Student: The target is a DUF1844 domain-containing protein: MSEETSNGIISEDQAVELLALFVSSAQLLMHEPAHYGPLRLLTATERLSAMMLEKATEETRPFLELAIERIPQMHVQMSDVPAYKAGLEELNAAIGDCLVRRAGLEEGASQ

The starting nanobody, numbered sequentially rather than by an antibody scheme, is: EVQLVESGGGLVQPGGSLRLSCAASGRTSSIFFMGWFRQAPGQEREFVALILWSSGSADYSDSAKGRFTISRDNAKNTVYLQMNSLKPEDTGVYFCAADVKGPAFRYYWGQGTQVTVSS

Predicted starting complex, target first:
């Protein structure tokens, strides 16, 4: 049976791997300092971005590339709280821009 | 797969110091962070200190802060815990842990090293 029968941007195997990351993150955070929450969430964000990159549209790709590059750098600088917060703001602004570009796609398609 | 071997535990008087070591072997290129947890008899295993492998950024529990220092030697795949001003409450088995990047997050654990603080 084919592993890849969908036109989706990620496969079912990739989606299940991401679910495993979320569930395991929740379990581990019961034992870790609370500020490791962003670390686990951004690691999952980086992983999903890498999974999506091959089939991503031009509207989405800039965010994916940013996440893959910046998240590891942010983890290296985690003890520098102002720099870490600035990185979060950068990622948040970039995903916001991505959503705006994608909304333009939906508007164009409906026309 | 990662194997972890702890050393450095022992018996020490209150106020004393110990240095724990944990050497990682196997597929160590996937290590995300390493650290130390401890378990006293009848209690749950508790966080002591963690260090991010790539950056050296460290975090400590409230009970460890100011007394314990975690450090790493990337070339030797080894993490250290310098424990100063030890108290009887620090008594327990100290486990090395490594978070290894894979399909899911999970800790690999060492077998533990006993630390006993008593007069």
């Amino acid at each position: 049976m084919s592993e890849e029968t969908s036109n989706g941007i990620i496969s079912e195997d990739q989606a299940v791997e991401l679910l495993a990351l979320f569930v395991s993150s929740a379990q581990l955070l019961m034992h870790e300092p609370a500020h490791y929450g962003p670390l686990r969430l951004l690691t999952a964000t980086e992983r999903l971005s890498a999974m999506m990159l091959e089939k991503a549209t031009e509207e989405t790709r800039p965010f994916l590339e940013l996440a893959i590059e910046r998240i590891p750098q942010m983890h290296v600088q985690m003890s520098d709280v102002p720099a870490y917060k600035a990185g979060l703001e950068e990622l948040n602004a970039a995903i916001g821009d991505c959503l705006v570009r994608r909304a333009g796609l939906e508007e164009g398609a409906s026309q | 797969e990662v194997q972890l071997v702890e050393s450095g535990g022992g018996l020490v008087q209150p106020g004393g110091s110990l240095r724990l070591s944990c050497a990682a072997s196997g597929r160590t290129s996937s290590i995300f962070f390493m650290g130390w947890f401890r378990q006293a008899p009848g209690q749950e295993r508790e966080f002591v200190a963690l260090i991010l492998w790539s950056s050296g950024s460290a975090d400590y529990s409230d009970s460890a802060k100011g007394r314990f220092t975690i450090s790493r030697d990337n070339a030797k795949n080894t993490v250290y815990l310098q424990m100063n001003s030890l108290k009887p409450e620090d008594t327990g088995v100290y486990f090395c842990a490594a978070d290894v990047k894979g399909p899911a997050f999970r800790y690999y654990w060492g077998q533990g090293t006993q630390v006993t603080v008593s007069s």

Tutor: Every structure and every effect on binding here is a computed prediction, not a measurement.

Student: With D59V/F105T in the first trial, is binding to the target tightened or loosened?

Tutor: Loosened, by the look of the prediction. The binder's Asp59 hydrogen-bonds to target His35 and Tyr36, while its Phe105, in CDR3, lies against target Leu21, Ser25, Leu28, Arg40 and Thr43. Valine's side chain cannot hydrogen-bond and threonine covers less surface, but the variant has no reliable placement, and neither swap can be blamed alone.

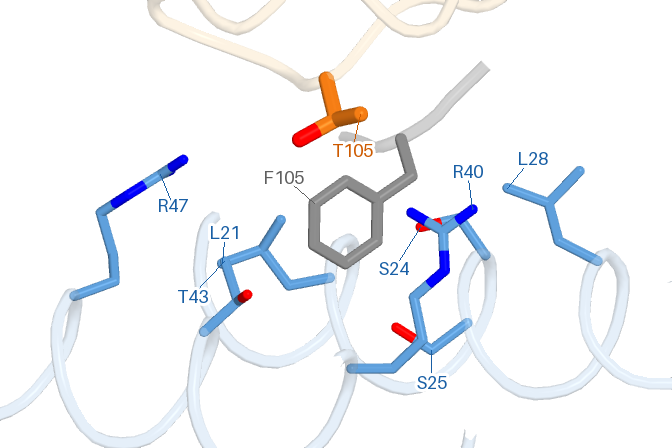
F105T overlaid on the earlier pose, with the old side chain gray, the new one orange and target residues, including Leu21 and Arg40, blue. The close-ups each come from a single predicted structure, whose polar contacts are dashed; the description keeps to bonds found in a majority of the models.

Student: Does L50N/Y107K render the binder less effective at binding the target?

Tutor: No, it is predicted to be more effective, and becomes the best design so far. In CDR2, Asn50 keeps leucine's contact with target Tyr36 and adds a hydrogen bond to it. In CDR3, Lys107 touches target Leu28 as tyrosine did, but turns a hydrogen bond with target Glu32 into a salt bridge. Either may help by improving a polar pairing without giving up packing.

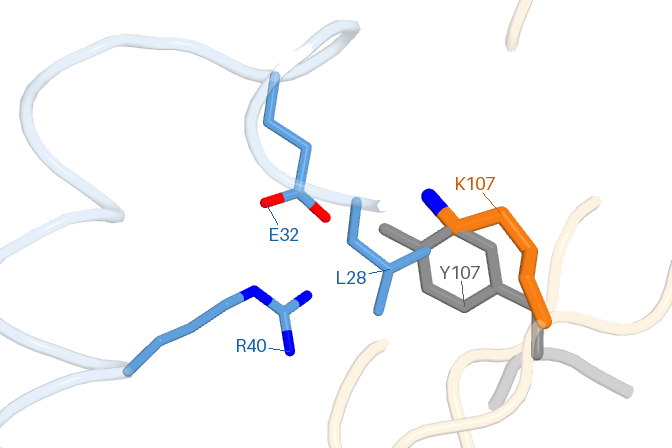
Y107K beside target Leu28, Glu32 and Arg40.

Student: Will the target be bound less tightly after F33M/K107F?

Tutor: Yes, far less tightly in the prediction, which finds no convincing arrangement. The binder's Phe33, in CDR1, rests on target Tyr36 and Leu39, and its Lys107 pairs with target Glu32. Phenylalanine cannot form that salt bridge, a plausible cost, though this trial does not separate the swaps.

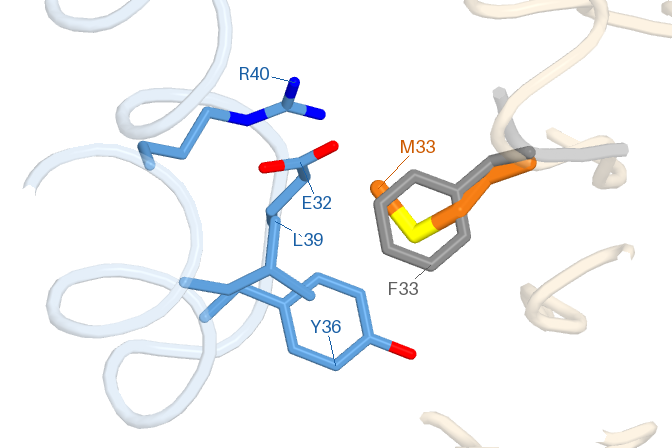
F33M with target Glu32, Tyr36, Leu39 and Arg40.

Student: With D59P, is binding tightened or loosened?

Tutor: Seemingly neither, as modelled, so Asp59 stays. Proline gives up the hydrogen bonds to target His35 and Tyr36 but sits against target His35 and Met78. The binder's framework Phe47 also meets target His35 and Tyr36, so new packing may offset the lost bonds.

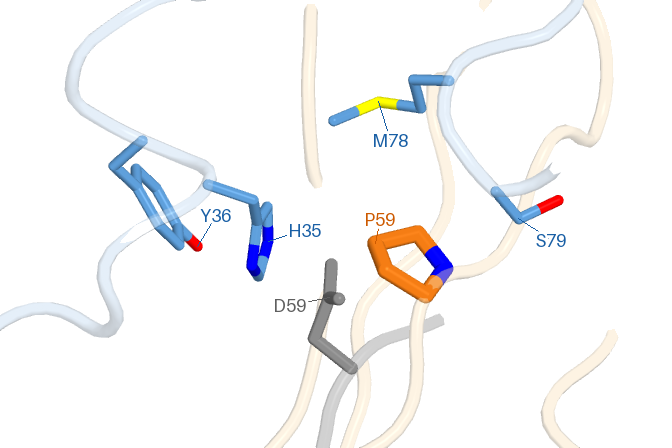
D59P near target His35, Tyr36 and Met78.

Student: Does F105E make the binder less effective?

Tutor: No, it is computed to be about equally effective, and is not kept. Glutamate loses much of the ring's packing, but retains contact with target Leu21 and the backbone hydrogen bond to target Ser24. It also forms salt bridges with target Arg40 and Arg47, suggesting that charge pairing can stand in for hydrophobic contact here.

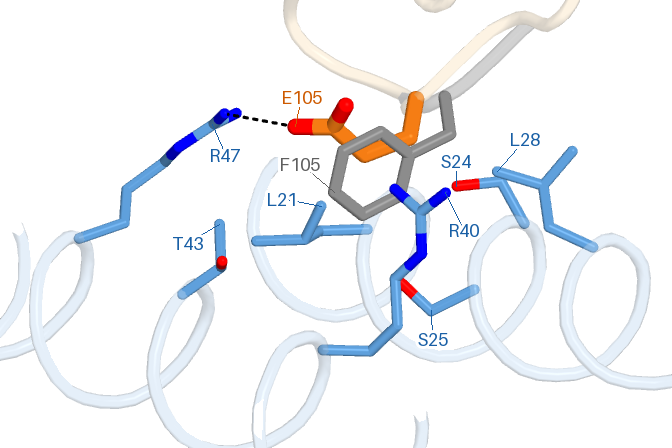
F105E among target Leu21, Ser24, Arg40 and Arg47.

Student: Will the target be held less tightly after S55I/G102I?

Tutor: Yes, far less tightly, the prediction says. The binder's Ser55, in CDR2, touches target Val76, and the backbone of its Gly102, in CDR3, hydrogen-bonds to target Arg47. Branched isoleucine could crowd either site or restrict a loop, but there is no dependable complex to show which.

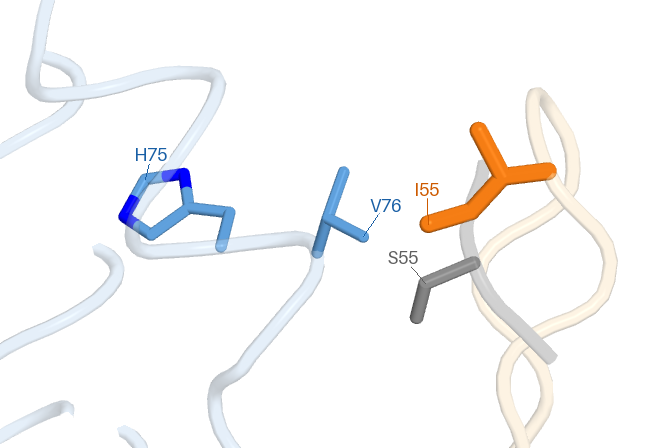
S55I beside target His75 and Val76.

Student: Does F33Q tighten binding or loosen it?

Tutor: It loosens predicted binding greatly, and the binder can no longer be placed with confidence. A polar amide replaces the ring that lay against target Tyr36 and Leu39. Since this is the only swap, it suggests that the patch needs a nonpolar partner.

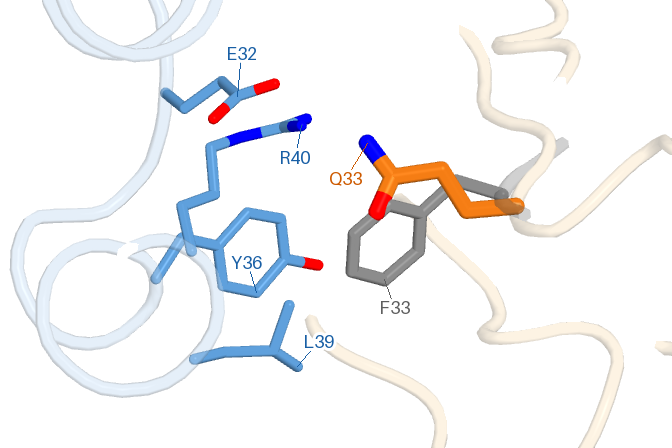
F33Q overlaid on the earlier pose, near target Tyr36 and Leu39.

Student: Does F105S render the binder less effective?

Tutor: No, about equally effective in the model, so Phe105 remains. Serine keeps the backbone bond to target Ser24 and trades the ring's broad packing for hydrogen bonds to target Ser25 and Arg40. Elsewhere, binder Ser57 gains a hydrogen bond to target Ser79, while binder Asp59 loses its bond to target Tyr36. The gains and losses appear to balance.

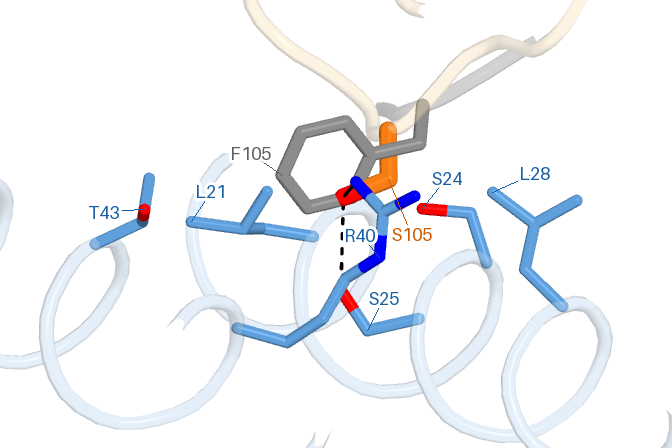
F105S with target Ser24, Ser25 and Arg40.

Student: Will the target be bound less tightly after D59N/F105Y?

Tutor: Yes, binding is expected to be far weaker. Asparagine removes the charge from the binder residue that bonds to target His35 and Tyr36, and tyrosine adds a hydroxyl to the ring lying by target Leu21 and Arg40. Both positions have tolerated bolder swaps, and with no trustworthy placement, the contacts do not explain this loss.

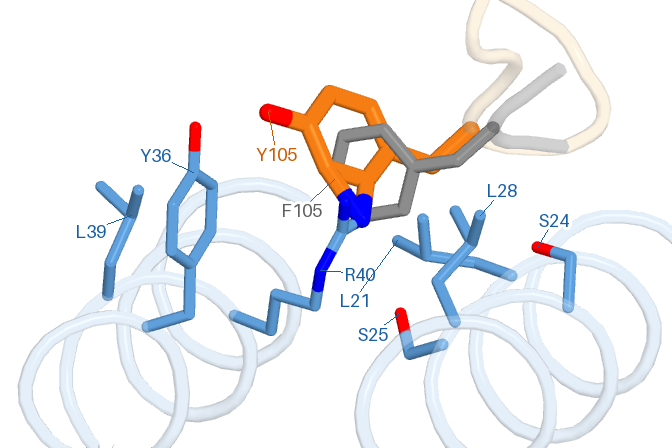
F105Y near target Leu21, Ser24, Leu28 and Arg40.

Student: With L52F/K101G, is binding tightened or loosened?

Tutor: Loosened, going by the prediction. In CDR2, Leu52 touches target His75 and Met78, whereas phenylalanine keeps only His75. In CDR3, Lys101 just grazes target Thr43 and Arg47, and glycine makes no lasting contact. The cost could lie in the lost methionine contact or in a more flexible loop.

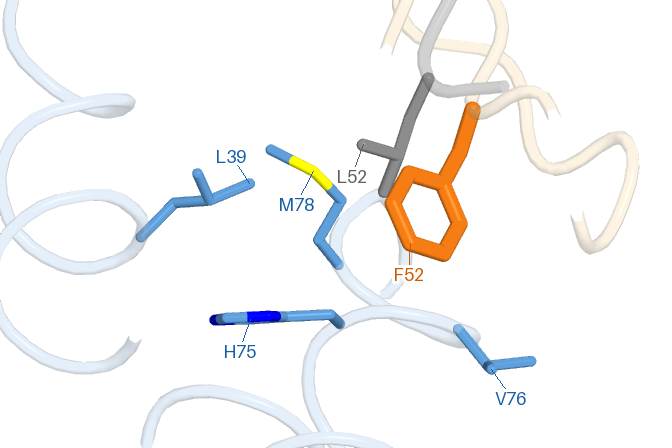
L52F among target Leu39, His75, Val76 and Met78.

Student: Does F33M on its own leave the binder less effective?

Tutor: No, more effective as predicted, and it joins L50N/Y107K in the best design so far. Methionine keeps the contacts with target Tyr36 and Leu39, and its flexible nonpolar chain may let its neighbours settle differently. Binder Phe47 now meets target His35 and Tyr36, and binder Asn50 bonds to His35, although binder Asp59 lets go of Tyr36. This points to K107F, alone or in combination, as the trouble in the earlier pair.

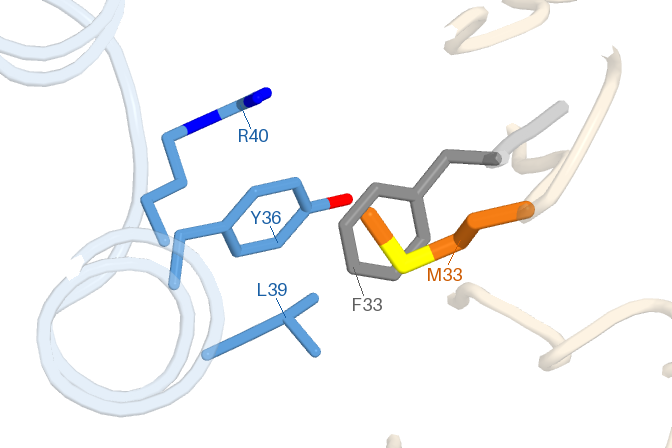
F33M beside target Tyr36, Leu39 and Arg40.

Student: Will the target be bound less tightly after S55K?

Tutor: Yes, far less tightly in the model. Lysine touches target Val76 just as serine does, and binder Asn50 shifts its hydrogen bond from target His35 to Tyr36. Those changes hardly explain so large a drop, though a long, charged side chain may be a poor neighbour for the valine.

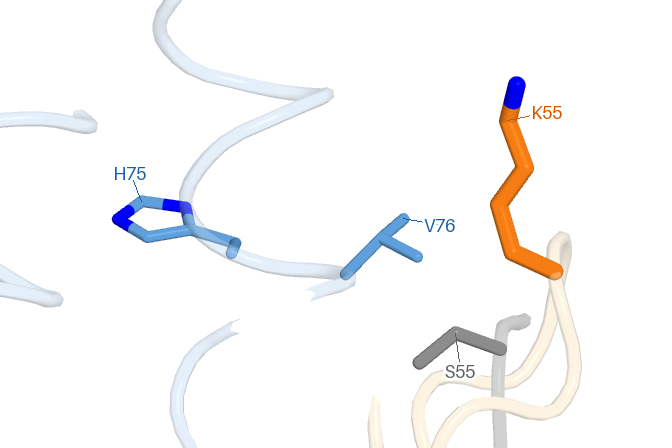
S55K near target His75 and Val76.

Student: With G102Y, does binding tighten or loosen?

Tutor: Seemingly neither, by the prediction, so Gly102 stays. The backbone hydrogen bond to target Arg47 gives way to tyrosine lying against that arginine and target Leu21. There appears to be room for a ring, but no net benefit.

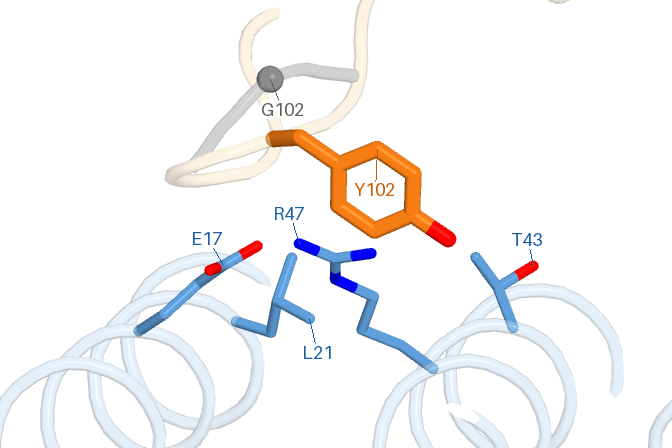
G102Y with target Glu17, Leu21, Thr43 and Arg47.

Student: Does A58G/F105M render the binder less effective?

Tutor: Yes, it is predicted to be much less effective. Binder Met105 keeps the backbone bond to target Ser24 and contact with Thr43, but lacks the ring's packing against target Leu21, Ser25 and Arg40. In CDR2, Gly58 loses alanine's faint touch on target Ser79 and may slacken the backbone. Since other swaps have removed the ring at little cost, methionine cannot simply take the blame.

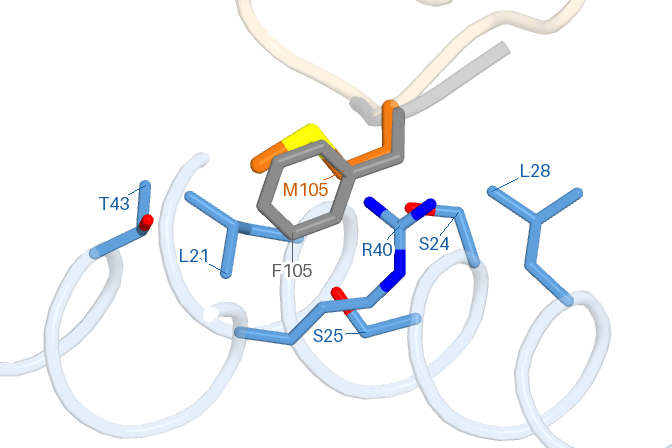
F105M among target Leu21, Ser24, Arg40 and Thr43.

Student: Will the target be held less tightly after S57G/P103N?

Tutor: Yes, less tightly, as computed. Binder Ser57 skims the target from His75 to Ser79, while glycine brushes only Val76. In CDR3, Asn103 makes firmer contact with target Glu17 than proline does. Adding glycine and removing proline both free the backbone, which may make the loops costlier to order.

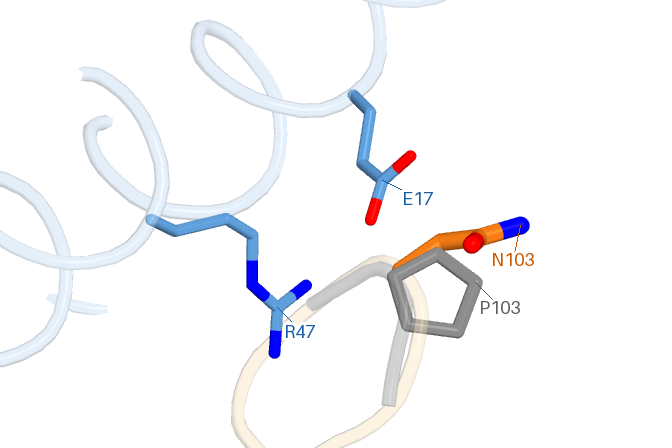
P103N beside target Glu17 and Arg47.

Student: With S55H/S57L, is binding tightened or loosened?

Tutor: Loosened, by the look of the model. Histidine keeps serine's contact with target Val76, and leucine turns a glancing touch into packing on that same valine, but binder Asn50 loses its bond to target His35. The extra bulk may displace CDR2. That would fit the other enlargements at binder position 55, though only lysine is tried alone.

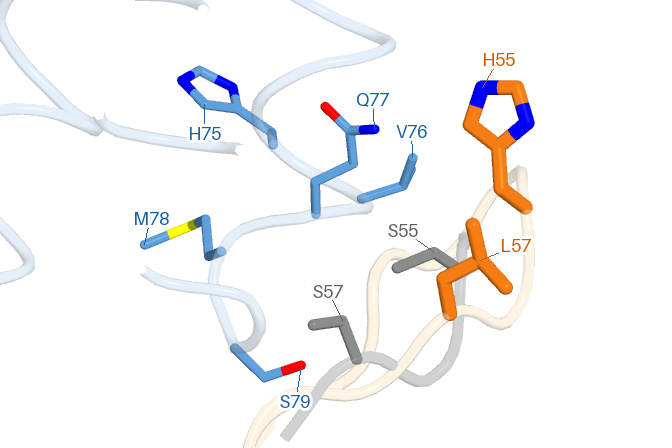
S55H/S57L along the target stretch from His75 to Ser79.

Student: Does M33T make the binder less effective?

Tutor: Yes, less effective in the prediction. Methionine reaches target Tyr36 and Leu39, whereas threonine scarcely reaches Tyr36. Binder Leu52 picks up both residues, but binder Phe47 loses target His35 and Tyr36, and binder Asn50 loses its bond to His35. Together with F33Q, this suggests that the position needs both reach and nonpolar character.

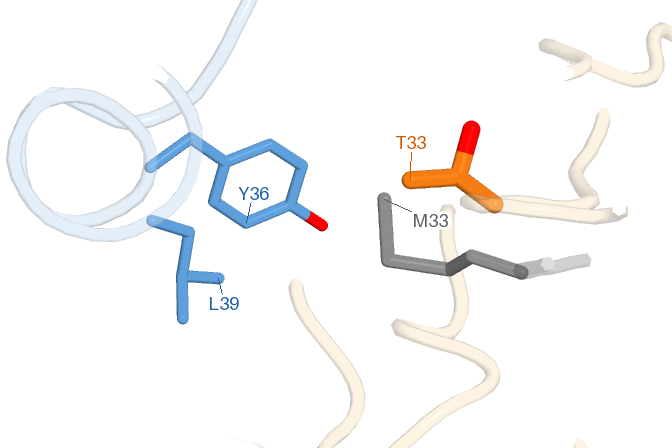
M33T near target Tyr36 and Leu39.

Student: Will the target be bound less tightly after D59Q/P103L?

Tutor: No, more tightly according to the prediction, and both swaps enter the best design so far. Binder Asp59 by now only rests against target His35. The longer glutamine keeps that contact, reaches target Met78 and hydrogen-bonds to its backbone. Binder Leu103 leans on target Glu17, which proline only grazed. Greater reach may help at either site, but their shares are unknown.

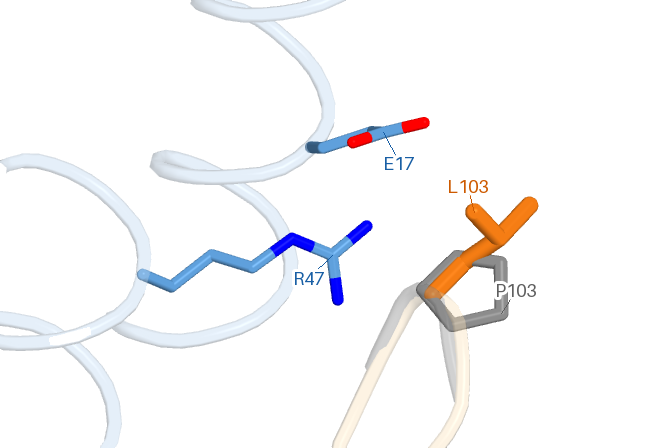
P103L with target Glu17 and Arg47.

Student: With N50Y/F105L, is binding tightened or loosened?

Tutor: Greatly loosened in the prediction, with no credible docking. The binder's Asn50 bonds to target His35 and nestles against Tyr36, where tyrosine may be too large. Leucine offers less surface than binder Phe105 to target Leu21, Ser25, Arg40 and Thr43. Either swap could be responsible, and neither is kept.

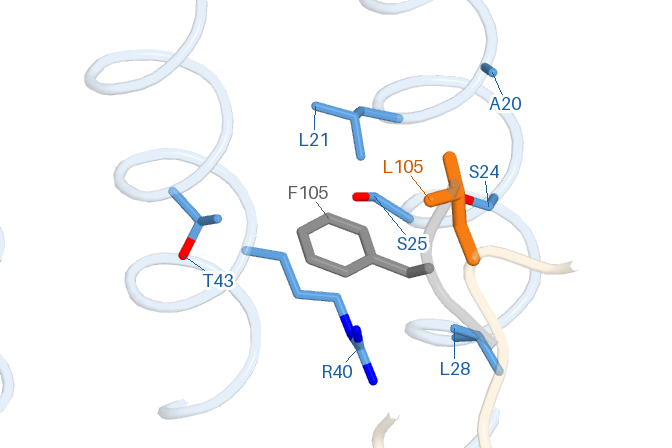
F105L overlaid on the earlier pose, among target Leu21, Ser25, Arg40 and Thr43.

Student: Which design is best overall?

Tutor: The one carrying F33M/L50N/D59Q/P103L/Y107K. It is predicted to bind far better than the start, with a confidently modelled interface: EVQLVESGGGLVQPGGSLRLSCAASGRTSSIFMMGWFRQAPGQEREFVANILWSSGSAQYSDSAKGRFTISRDNAKNTVYLQMNSLKPEDTGVYFCAADVKGLAFRKYWGQGTQVTVSS

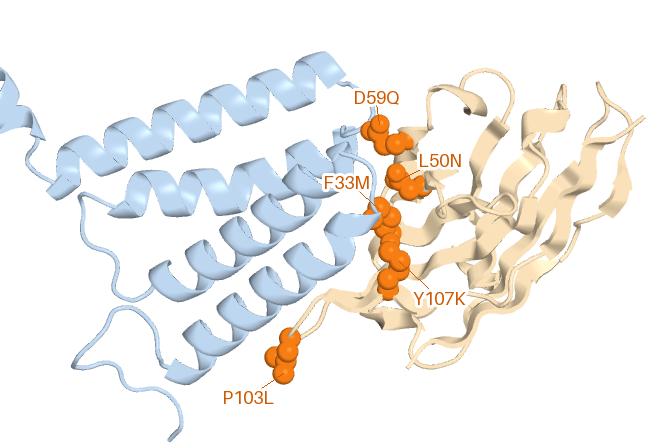
The whole final complex, with the target pale blue, the binder pale orange and the side chains that differ from the start as orange spheres.

Student: What does this target want from a binder?

Tutor: The predictions favor a long nonpolar side chain at binder position 33, against target Tyr36 and Leu39. Methionine there is the only gain traced to a single swap. Nearby, they favor binder Phe47 against target Pro33, His35 and Tyr36, and binder Leu52 against target His75 and Met78.

From paired swaps, they favor amides at binder positions 50 and 59, bonding to target His35 and the backbone of Met78. The same kind of evidence supports binder Lys107 pairing with target Glu32, and binder Leu103 beside target Glu17.

Binder Asp99, never swapped, forms a salt bridge with target Arg40. Binder Phe105 covers the helical surface around target Leu21 and Thr43, though glutamate and serine do about as well, each keeping the backbone bond to target Ser24 and finding polar partners.

The predictions disfavor short or polar residues at binder position 33 and lysine at 55. Less certainly, they argue against other bulk at 55, losing the positive charge at 107, and adding glycines to the binding loops.